# Designing an antibody Fv against a Streptomyces anti-sigma factor antagonist

The target was an anti-sigma factor antagonist from Streptomyces, or possibly one domain of it. The site was mostly helical, with exposed leucines among charged and polar side chains.

Target sequence: MDAPGVPAEHALLILEAPFTDPPAHVLTVRGVIGIEDEEELTGAFARATASGDPVIIDLAALSHDDELLLGLLLTAQRACRLILVGPLPPLFVQRLDRTCTHDLFSVQPSLTRALADLTS

The binder was an antibody Fv with a heavy chain (HC) and a light chain (LC), each numbered sequentially rather than by an antibody convention.

Starting design: VH: QVQLVQSGAEVKKPGASVKVSCKASGYTFTDGVINWMRQAPGQGLEWMGWINTDTGVSTYADKFQGRVTFTLDTSISTAYMELSRLRSDDTAVYYCARISFKKDDGEGGTAIWGQGTLVTVSS VL: DVVMTQSPLSLPVTLGQPASISCRSSQSFLHSYGDLFLHWYLQKPGQSPQLLIYLLSDRASGVPDRFSGSGSGTDFTLKISRVEAEDVGVYYCMQSFHDPPTFGQGTKLEIK

In silico complex, binder last:
């Protein structure tokens, strides 16, 4: 990597999108979560859950998770209605299975389906 | 009503294999994982691994990698654990378990364990 | 593998008195979110293990409120405010934060 400011191909990217109809906050988490990403990811979750509106976490483009993500998801679920958008990364599914937490989360196949679930 | 019923006790010689069954009833079998543990006589619990009953993906503890296989027959809601090349220190009670932290009916999470299967390996 | 060390290994208690069991992990669970993946099981004599406390401090279905769990970092505690005869058995802590999941060696609680 010779040029300054060129991001790593798999660097973490978080996109935050508020919705008003229905009210919701969408976090899209892409790439690879490393231990150095704790502050950024924690901050994004704190902002998304601040209003108490439903939160949708889109994990379909997440390549590799970290232990941090599951803890943040459990914390968010205690604060608000939480829906995940999959497919979930295979290693994250293994983490859910290891921790016996897979049945704590609602998983939808797309953002469109997750938003529809909020209005039903 | 949720139950895990295991196959009966087995006596084996060193070098043999054993296959323990774990039949589920009272819940949707493909909705979670089956964990496998063992407990040697007078000793504590040891995790062996788990199988995701929806995907069929197994994870094995390193200690058992290459000797243990988990399989499913979803048509009869049954999980299996096969342990090969048995040694005398494999003598233990083998348990299957389903653990769910979902709070159904306002109660806390649950763990359903099979009754255990004693496997005795004697030389 | 993470080693979970329980203390004491043998715990004789007078009926109606409080009891406390310590569980210490050989590795930190990194931050408070990881501390959630500490669980407690009870194995009563002649029975399969049963879930007692999960996700650090949540009581499993049917567990009375005299049982409580707490802790952080590497040090975790199960407390029984008033021991009853039905509490006899072996208590195991178990961590599921690090792969593989591991159990403590057990604490045998007996009425003296």
């Amino acid at each position: 990597m010779d040029a300054p400011g060129v991001p790593a191909e798999h660097a973490l990217l978080i996109l935050e999108a508020p919705f008003t109809d229905p009210p919701a906050h969408v976090l899209t988490v892409r790439g690879v979560i490393g231990i150095e990403d704790e502050e950024e990811l924690t901050g994004a979750f704190a902002r998304a859950t601040a209003s108490g509106d439903p939160v949708i976490i889109d994990l379909a483009a997440l390549s590799h998770d970290d232990e941090l993500l599951l803890g943040l998801l459990l914390t968010a679920q205690r604060a608000c209605r939480l829906i995940l958008v999959g497919p979930l990364p295979p290693l994250f599914v293994q983490r859910l299975d290891r921790t016996c937490t897979h049945d704590l989360f609602s998983v939808q196949p797309s953002l469109t389906r997750a938003l529809a679930d909020l209005t039903s | 009503q949720v139950q895990l019923v295991q196959s009966g006790a087995e006596v084996k010689k060193p070098g043999a294999s054993v296959k323990v069954s774990c039949k589920a009833s009272g819940y949707t079998f493909t909705d979670g994982v089956i964990n496998w543990m063992r407990q040697a006589p007078g000793q504590g619990l040891e995790w062996m691994g788990w199988i995701n009953t929806d995907t069929g993906v197994s994870t094995y503890a390193d200690k058992f990698q290459g000797r243990v296989t988990f399989t499913l027959d979803t048509s009869i809601s049954t999980a299996y654990m096969e342990l090969s090349r048995l040694r005398s220190d494999d003598t233990a009670v083998y348990y299957c378990a389903r653990i769910s932290f979902k709070k159904d009916d306002g109660e806390g999470g649950t763990a359903i364990w099979g009754q255990g299967t004693l496997v005795t390996v004697s030389s | 593998d993470v080693v979970m060390t329980q203390s004491p290994l043998s715990l004789p208690v007078t009926l109606g008195q409080p009891a406390s069991i310590s569980c210490r992990s050989s590795q930190s669970f990194l931050h408070s979110y990881g501390d959630l993946f500490l669980h407690w099981y009870l194995q009563k004599p002649g029975q399969s293990p049963q879930l007692l406390i999960y996700l650090l401090s949540d009581r499993a279905s049917g567990v009375p409120d005299r049982f409580s769990g707490s802790g952080s970092g590497t040090d975790f505690t199960l407390k029984i405010s008033r021991v009853e005869a039905e509490d006899v058995g072996v208590y195991y802590c178990m961590q599921s934060f690090h792969d593989p999941p591991t159990f403590g060696q057990g604490t045998k609680l007996e009425i003296k």

Initially, the HC loops covered the target from Asp97 to Leu104, while the LC loops lay along Glu67 to Arg78 and also reached Arg98 and Thr99. All structures and binding outcomes were computer predictions, not measurements. Each mutant was compared with the parent, meaning the best design up to that point.

## The HC loops around target Asp97 and Cys100

With HC Asn52 to Lys and LC Tyr33 to Gln, binding was expected to decrease relative to the parent. Lysine replaced a hydrogen bond to target Asp97 with a salt bridge, but HC Val33 lost its contact with that aspartate. The LC tyrosine had rested against target Leu68, Gly71 and Leu72, whereas glutamine only grazed Leu72 and Thr75. Lost hydrophobic packing may have outweighed the new charge pair, and the parent was kept.

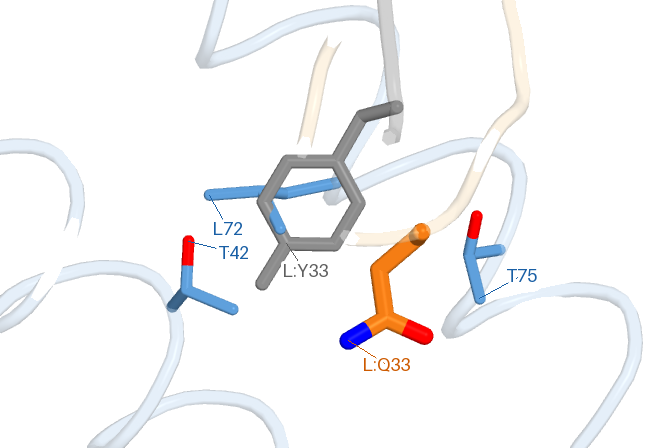
LC Tyr33 to Gln near target Thr42, Leu72 and Thr75 (blue), with the old side chain gray, the new one orange and the old binder laid onto the new pose. In every panel, a dashed line is a polar contact in that particular model; a bond that most other predictions lack is treated as absent in the text.

For HC Trp50 to Ser with HC Phe101 to Asn, predicted binding was worse than the parent's. Serine gave up the tryptophan's contact with target Asp97. Phenylalanine had nestled against target Cys100, Thr101 and Leu104, while asparagine offered just a hydrogen bond to the Cys100 backbone. Either missing ring could have been responsible, and neither mutation was retained.

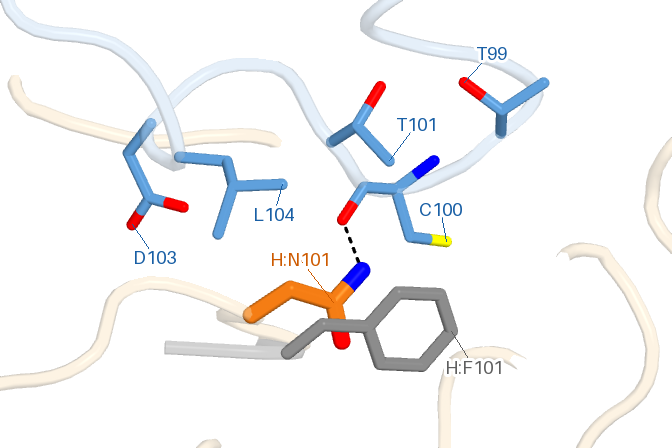
HC Phe101 to Asn among target Cys100, Thr101 and Leu104.

What HC Phe101 to Asn with LC Ser96 to Glu did to predicted binding was reduce it greatly. In the parent, LC Ser96 touched target Thr99 and made a backbone hydrogen bond to target Arg98. The mutant could not be placed reliably on the target, so no new contacts were available to explain the drop. It was discarded.

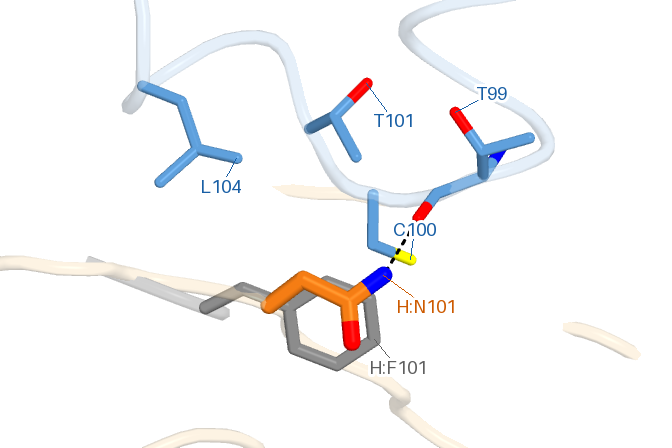
HC Phe101 to Asn with target Thr99, Cys100, Thr101 and Leu104.

Once HC Ser58 to Thr and HC Ser100 to Arg were introduced, binding was expected to stay about level with the parent. HC position 58 made no lasting target contact with either side chain. Arginine turned the serine's hydrogen bond to target Asp103 into a salt bridge, but HC Trp50 came away from target Asp97. Gains and losses may have cancelled, and the parent remained unchanged.

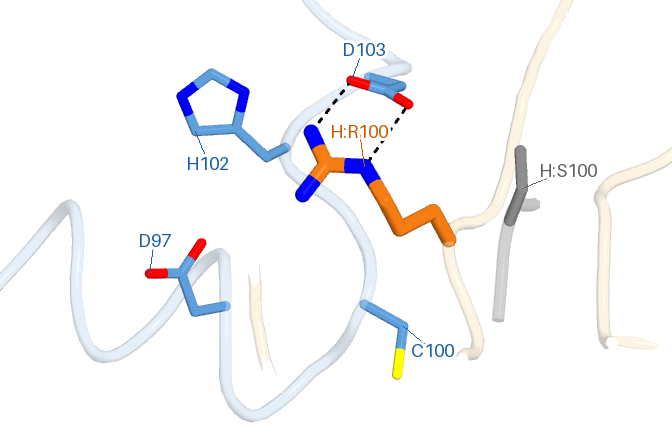
HC Ser100 to Arg near target Asp97, Cys100, His102 and Asp103.

## The third LC loop and target Arg98

Set against the parent, LC Tyr33 to Phe with LC Ser96 to Tyr was predicted to bind worse. Phenylalanine preserved the packing against target Leu68, Gly71 and Leu72. The bulky new tyrosine only brushed target Arg98 and Thr99, and the backbone hydrogen bonds from LC positions 96 and 97 to that arginine disappeared. This pointed to position 96 without isolating it, and both mutations were dropped.

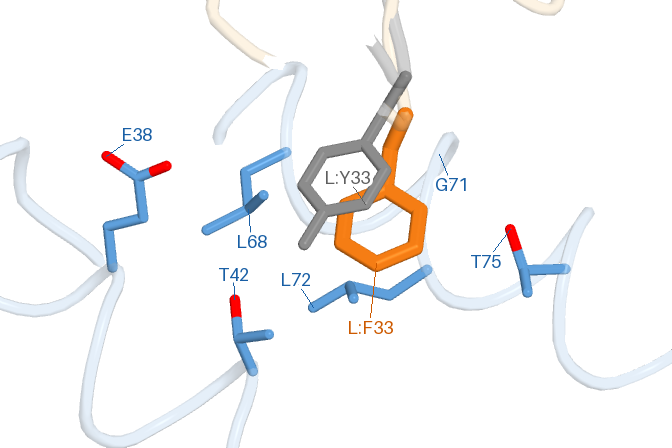
LC Tyr33 to Phe beside target Leu68, Gly71, Leu72 and Thr75.

The effect of LC Ser96 to Pro with LC Pro100 to Asp was to reduce modelled binding. The new proline still touched target Thr99, but the same backbone hydrogen bonds to target Arg98 were lost, along with the packing from LC Asp99. LC position 100 had no stable target contact before or after. Adding or removing a proline could have reshaped the loop, and the parent was retained.

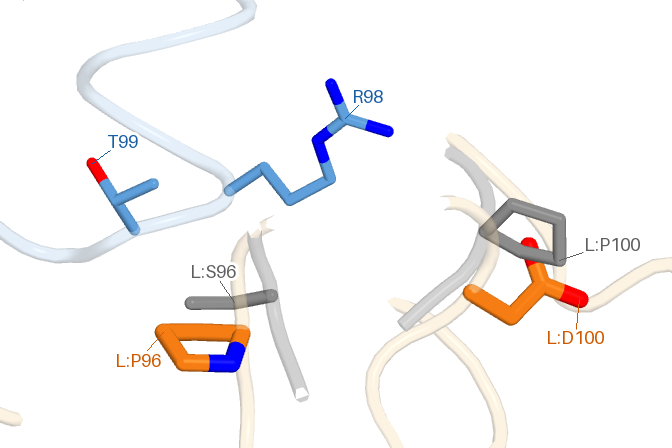
LC Ser96 to Pro and LC Pro100 to Asp near target Arg98 and Thr99.

## HC position 52 opposite target Asp97

With HC Asn52 to His and HC Phe101 to Asn, binding was expected to fall far below the parent's. The mutations replaced both a hydrogen-bond partner of target Asp97 and the ring lying against target Cys100, Thr101 and Leu104. No dependable pose emerged, leaving the structural cause uncertain, and the mutant was set aside.

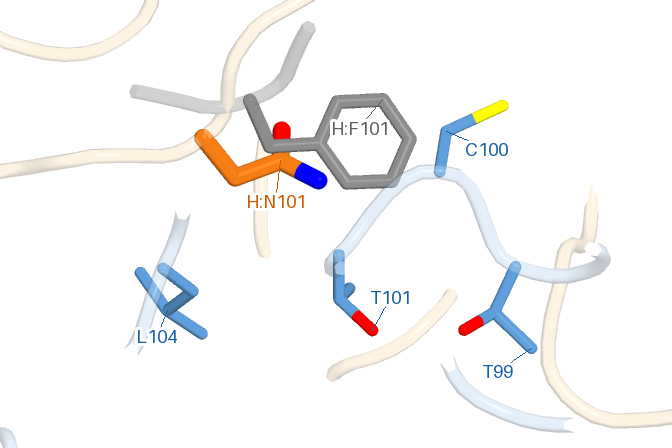
HC Phe101 to Asn shown with target Thr99, Cys100, Thr101 and Leu104.

For HC Asn52 to Val alone, computed binding was worse than the parent's. Valine, whose side chain cannot hydrogen-bond, scarcely reached target Asp97, and LC Ser96 also lost its backbone bond to target Arg98. The aspartate apparently favored a polar partner here, so asparagine stayed.

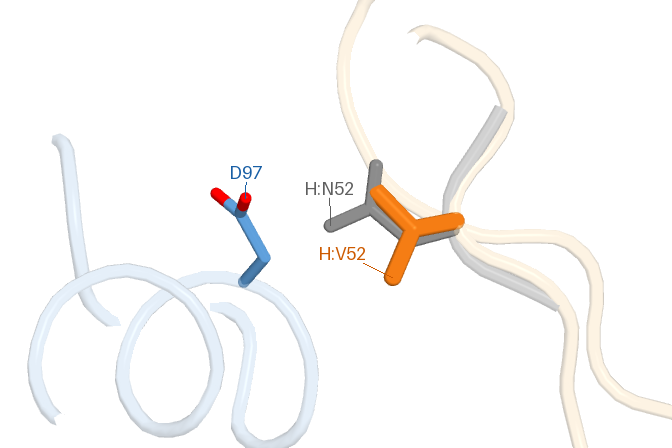
HC Asn52 to Val opposite target Asp97, with the old binder laid onto the new pose.

What HC Asn52 to Gln with LC Tyr33 to Val did to predicted binding was reduce it. Glutamine kept a hydrogen bond to target Asp97, while valine reached target Leu68 and Gly71 but no longer Leu72. The smaller hydrophobic surface was a plausible cause, although the longer amide might also have carried a cost. The starting design remained the parent.

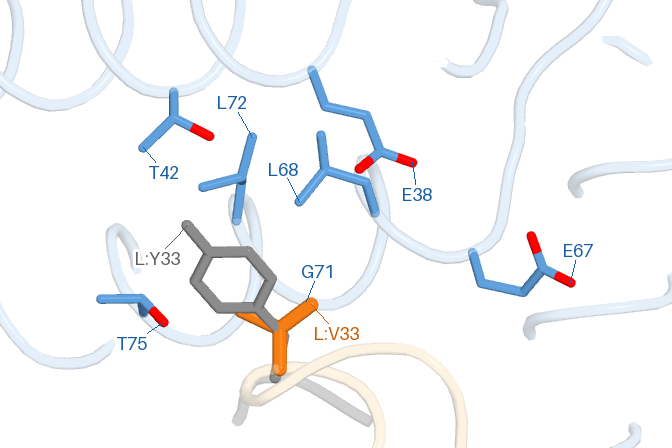
LC Tyr33 to Val beside target Leu68, Gly71 and Leu72.

## The first loop of each chain

Once HC Gly32 to Arg and LC His31 to Ser were introduced, binding was expected to increase relative to the parent. Glycine had only skimmed target His102, whereas arginine lay against target Asp103 and formed a salt bridge with it. Serine gave up the histidine's packing against target Leu68 and lightly touched target Glu38. The charge pair may have helped, but neither mutation was tested alone. Both were carried into the new parent.

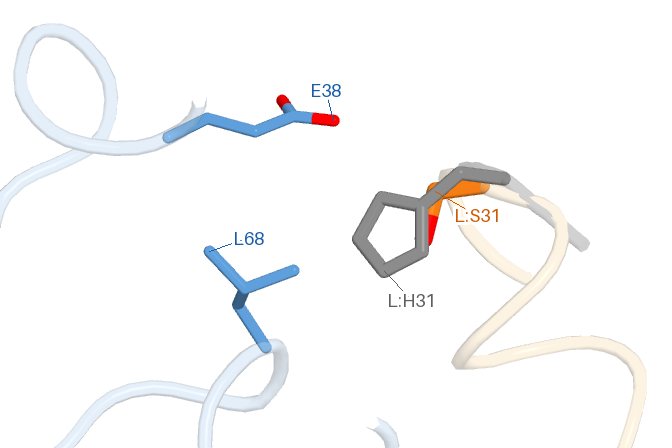
LC His31 to Ser near target Glu38 and Leu68.

Compared with this parent, LC Tyr33 to Gly was predicted to bind worse. The ring's packing against target Leu68, Gly71 and Leu72 gave way to faint contact with Gly71 and Thr75. New contacts elsewhere, with target Gln77 and Arg78, evidently did not compensate. This single mutation supported the inference that the leucine-rich helix favored a broad side chain, and tyrosine was kept.

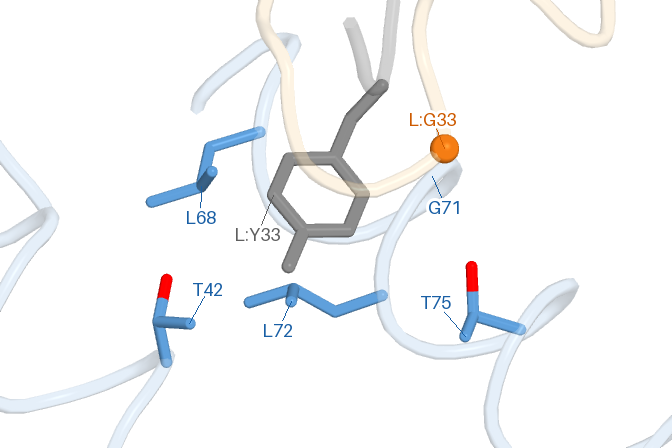
LC Tyr33 to Gly with target Thr42, Leu68, Gly71, Leu72 and Thr75.

## The target surface from Gln94 to Asp103

The effect of HC Trp50 to Tyr was to improve modelled binding over the parent. Tryptophan had by then been resting against target Asp97 and Arg98. Tyrosine preserved that packing and added a hydrogen bond to the backbone of target Gln94. A hydroxyl held out on a ring probably suited this position, since the short serine tried earlier had made no lasting contact. The mutation was carried forward.

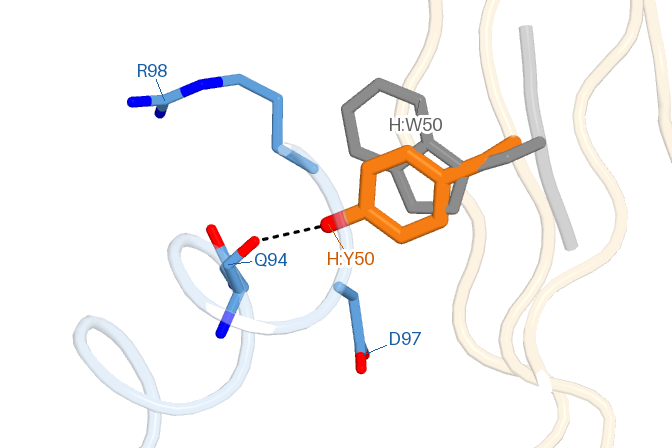
HC Trp50 to Tyr beside target Gln94, Asp97 and Arg98.

With HC Arg32 to Phe and HC Lys102 to Asp, binding was expected to decrease relative to the updated parent. In that parent, HC Arg32 no longer held a stable target contact, which cast doubt on its earlier salt bridge. Phenylalanine settled against target Asp103. The lysine had only grazed target Asp103 and Leu104, but its replacement put a negative charge close to Asp103. Repulsion was a likely contributor, and neither mutation was kept.

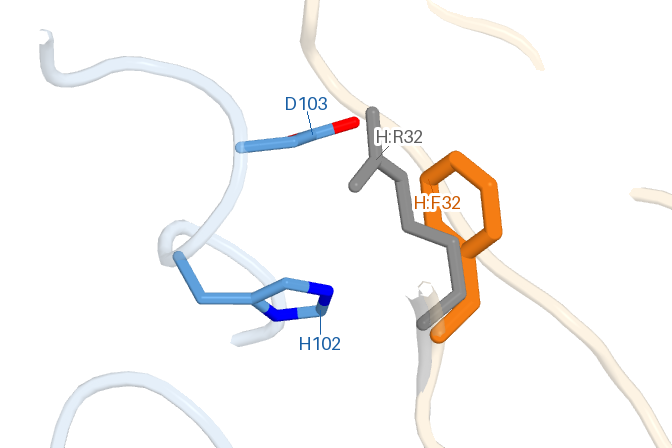
HC Arg32 to Phe near target His102 and Asp103.

## The LC against target Leu74 and Arg78

For LC Leu36 to Val with LC Asp58 to Leu, predicted binding was worse than the parent's. The shorter valine lost most of the contact with target Leu74, and leucine could not replace the aspartate's salt bridge to target Arg78. HC Phe101 also slipped off target Thr101. Despite some new contacts elsewhere, any of these losses could have mattered, and the parent was kept.

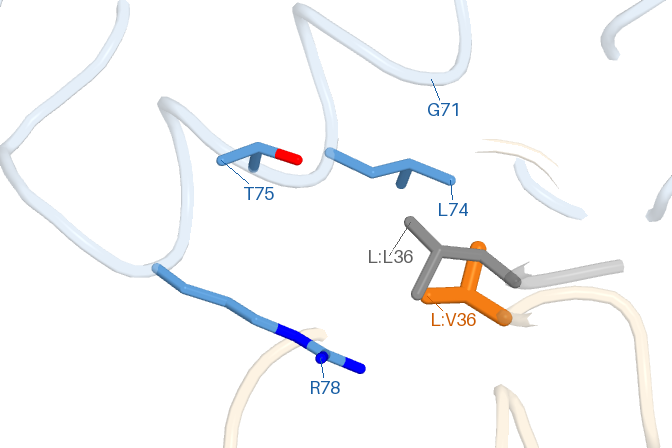
LC Leu36 to Val beside target Gly71, Leu74, Thr75 and Arg78.

## The interface as a whole

The best design carried HC Gly32 to Arg, HC Trp50 to Tyr and LC His31 to Ser. It was predicted to bind far better than the starting design, with moderate confidence in its modelled interface.

Final design: VH: QVQLVQSGAEVKKPGASVKVSCKASGYTFTDRVINWMRQAPGQGLEWMGYINTDTGVSTYADKFQGRVTFTLDTSISTAYMELSRLRSDDTAVYYCARISFKKDDGEGGTAIWGQGTLVTVSS VL: DVVMTQSPLSLPVTLGQPASISCRSSQSFLSSYGDLFLHWYLQKPGQSPQLLIYLLSDRASGVPDRFSGSGSGTDFTLKISRVEAEDVGVYYCMQSFHDPPTFGQGTKLEIK

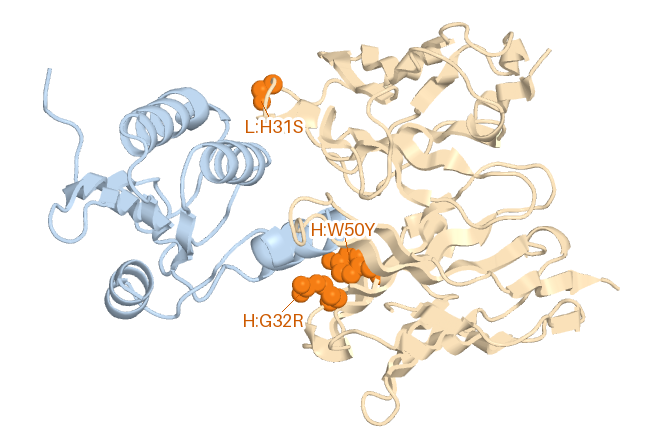
The whole final complex, with the target pale blue, the binder pale orange and the side chains that differ from the start as orange spheres.

On the HC, the predictions favored a hydroxyl-bearing ring, Tyr50, against target Gln94, Asp97 and Arg98, and a small hydrogen-bonding side chain, Asn52, at target Asp97. They also appeared to favor hydrophobic HC Phe101 over target Cys100, Thr101 and Leu104, though it was never changed alone. HC Ser100 sufficed as a polar partner for target Asp103. HC Arg32 and LC Ser31 were supported only as a pair.

On the LC, the predictions favored a broad aromatic side chain at position 33, over target Leu68, Gly71 and Leu72. Paired mutations further suggested keeping hydrophobic LC Leu36 on target Leu74, acidic LC Asp58 opposite target Arg78, and small LC Ser96 in a loop that let the LC Phe97 backbone bond to target Arg98. The changes to avoid, on these predictions, were replacing the interface tyrosine and phenylalanine rings with small or polar side chains, putting bulk, charge or proline at LC position 96, and placing an acid beside target Asp103.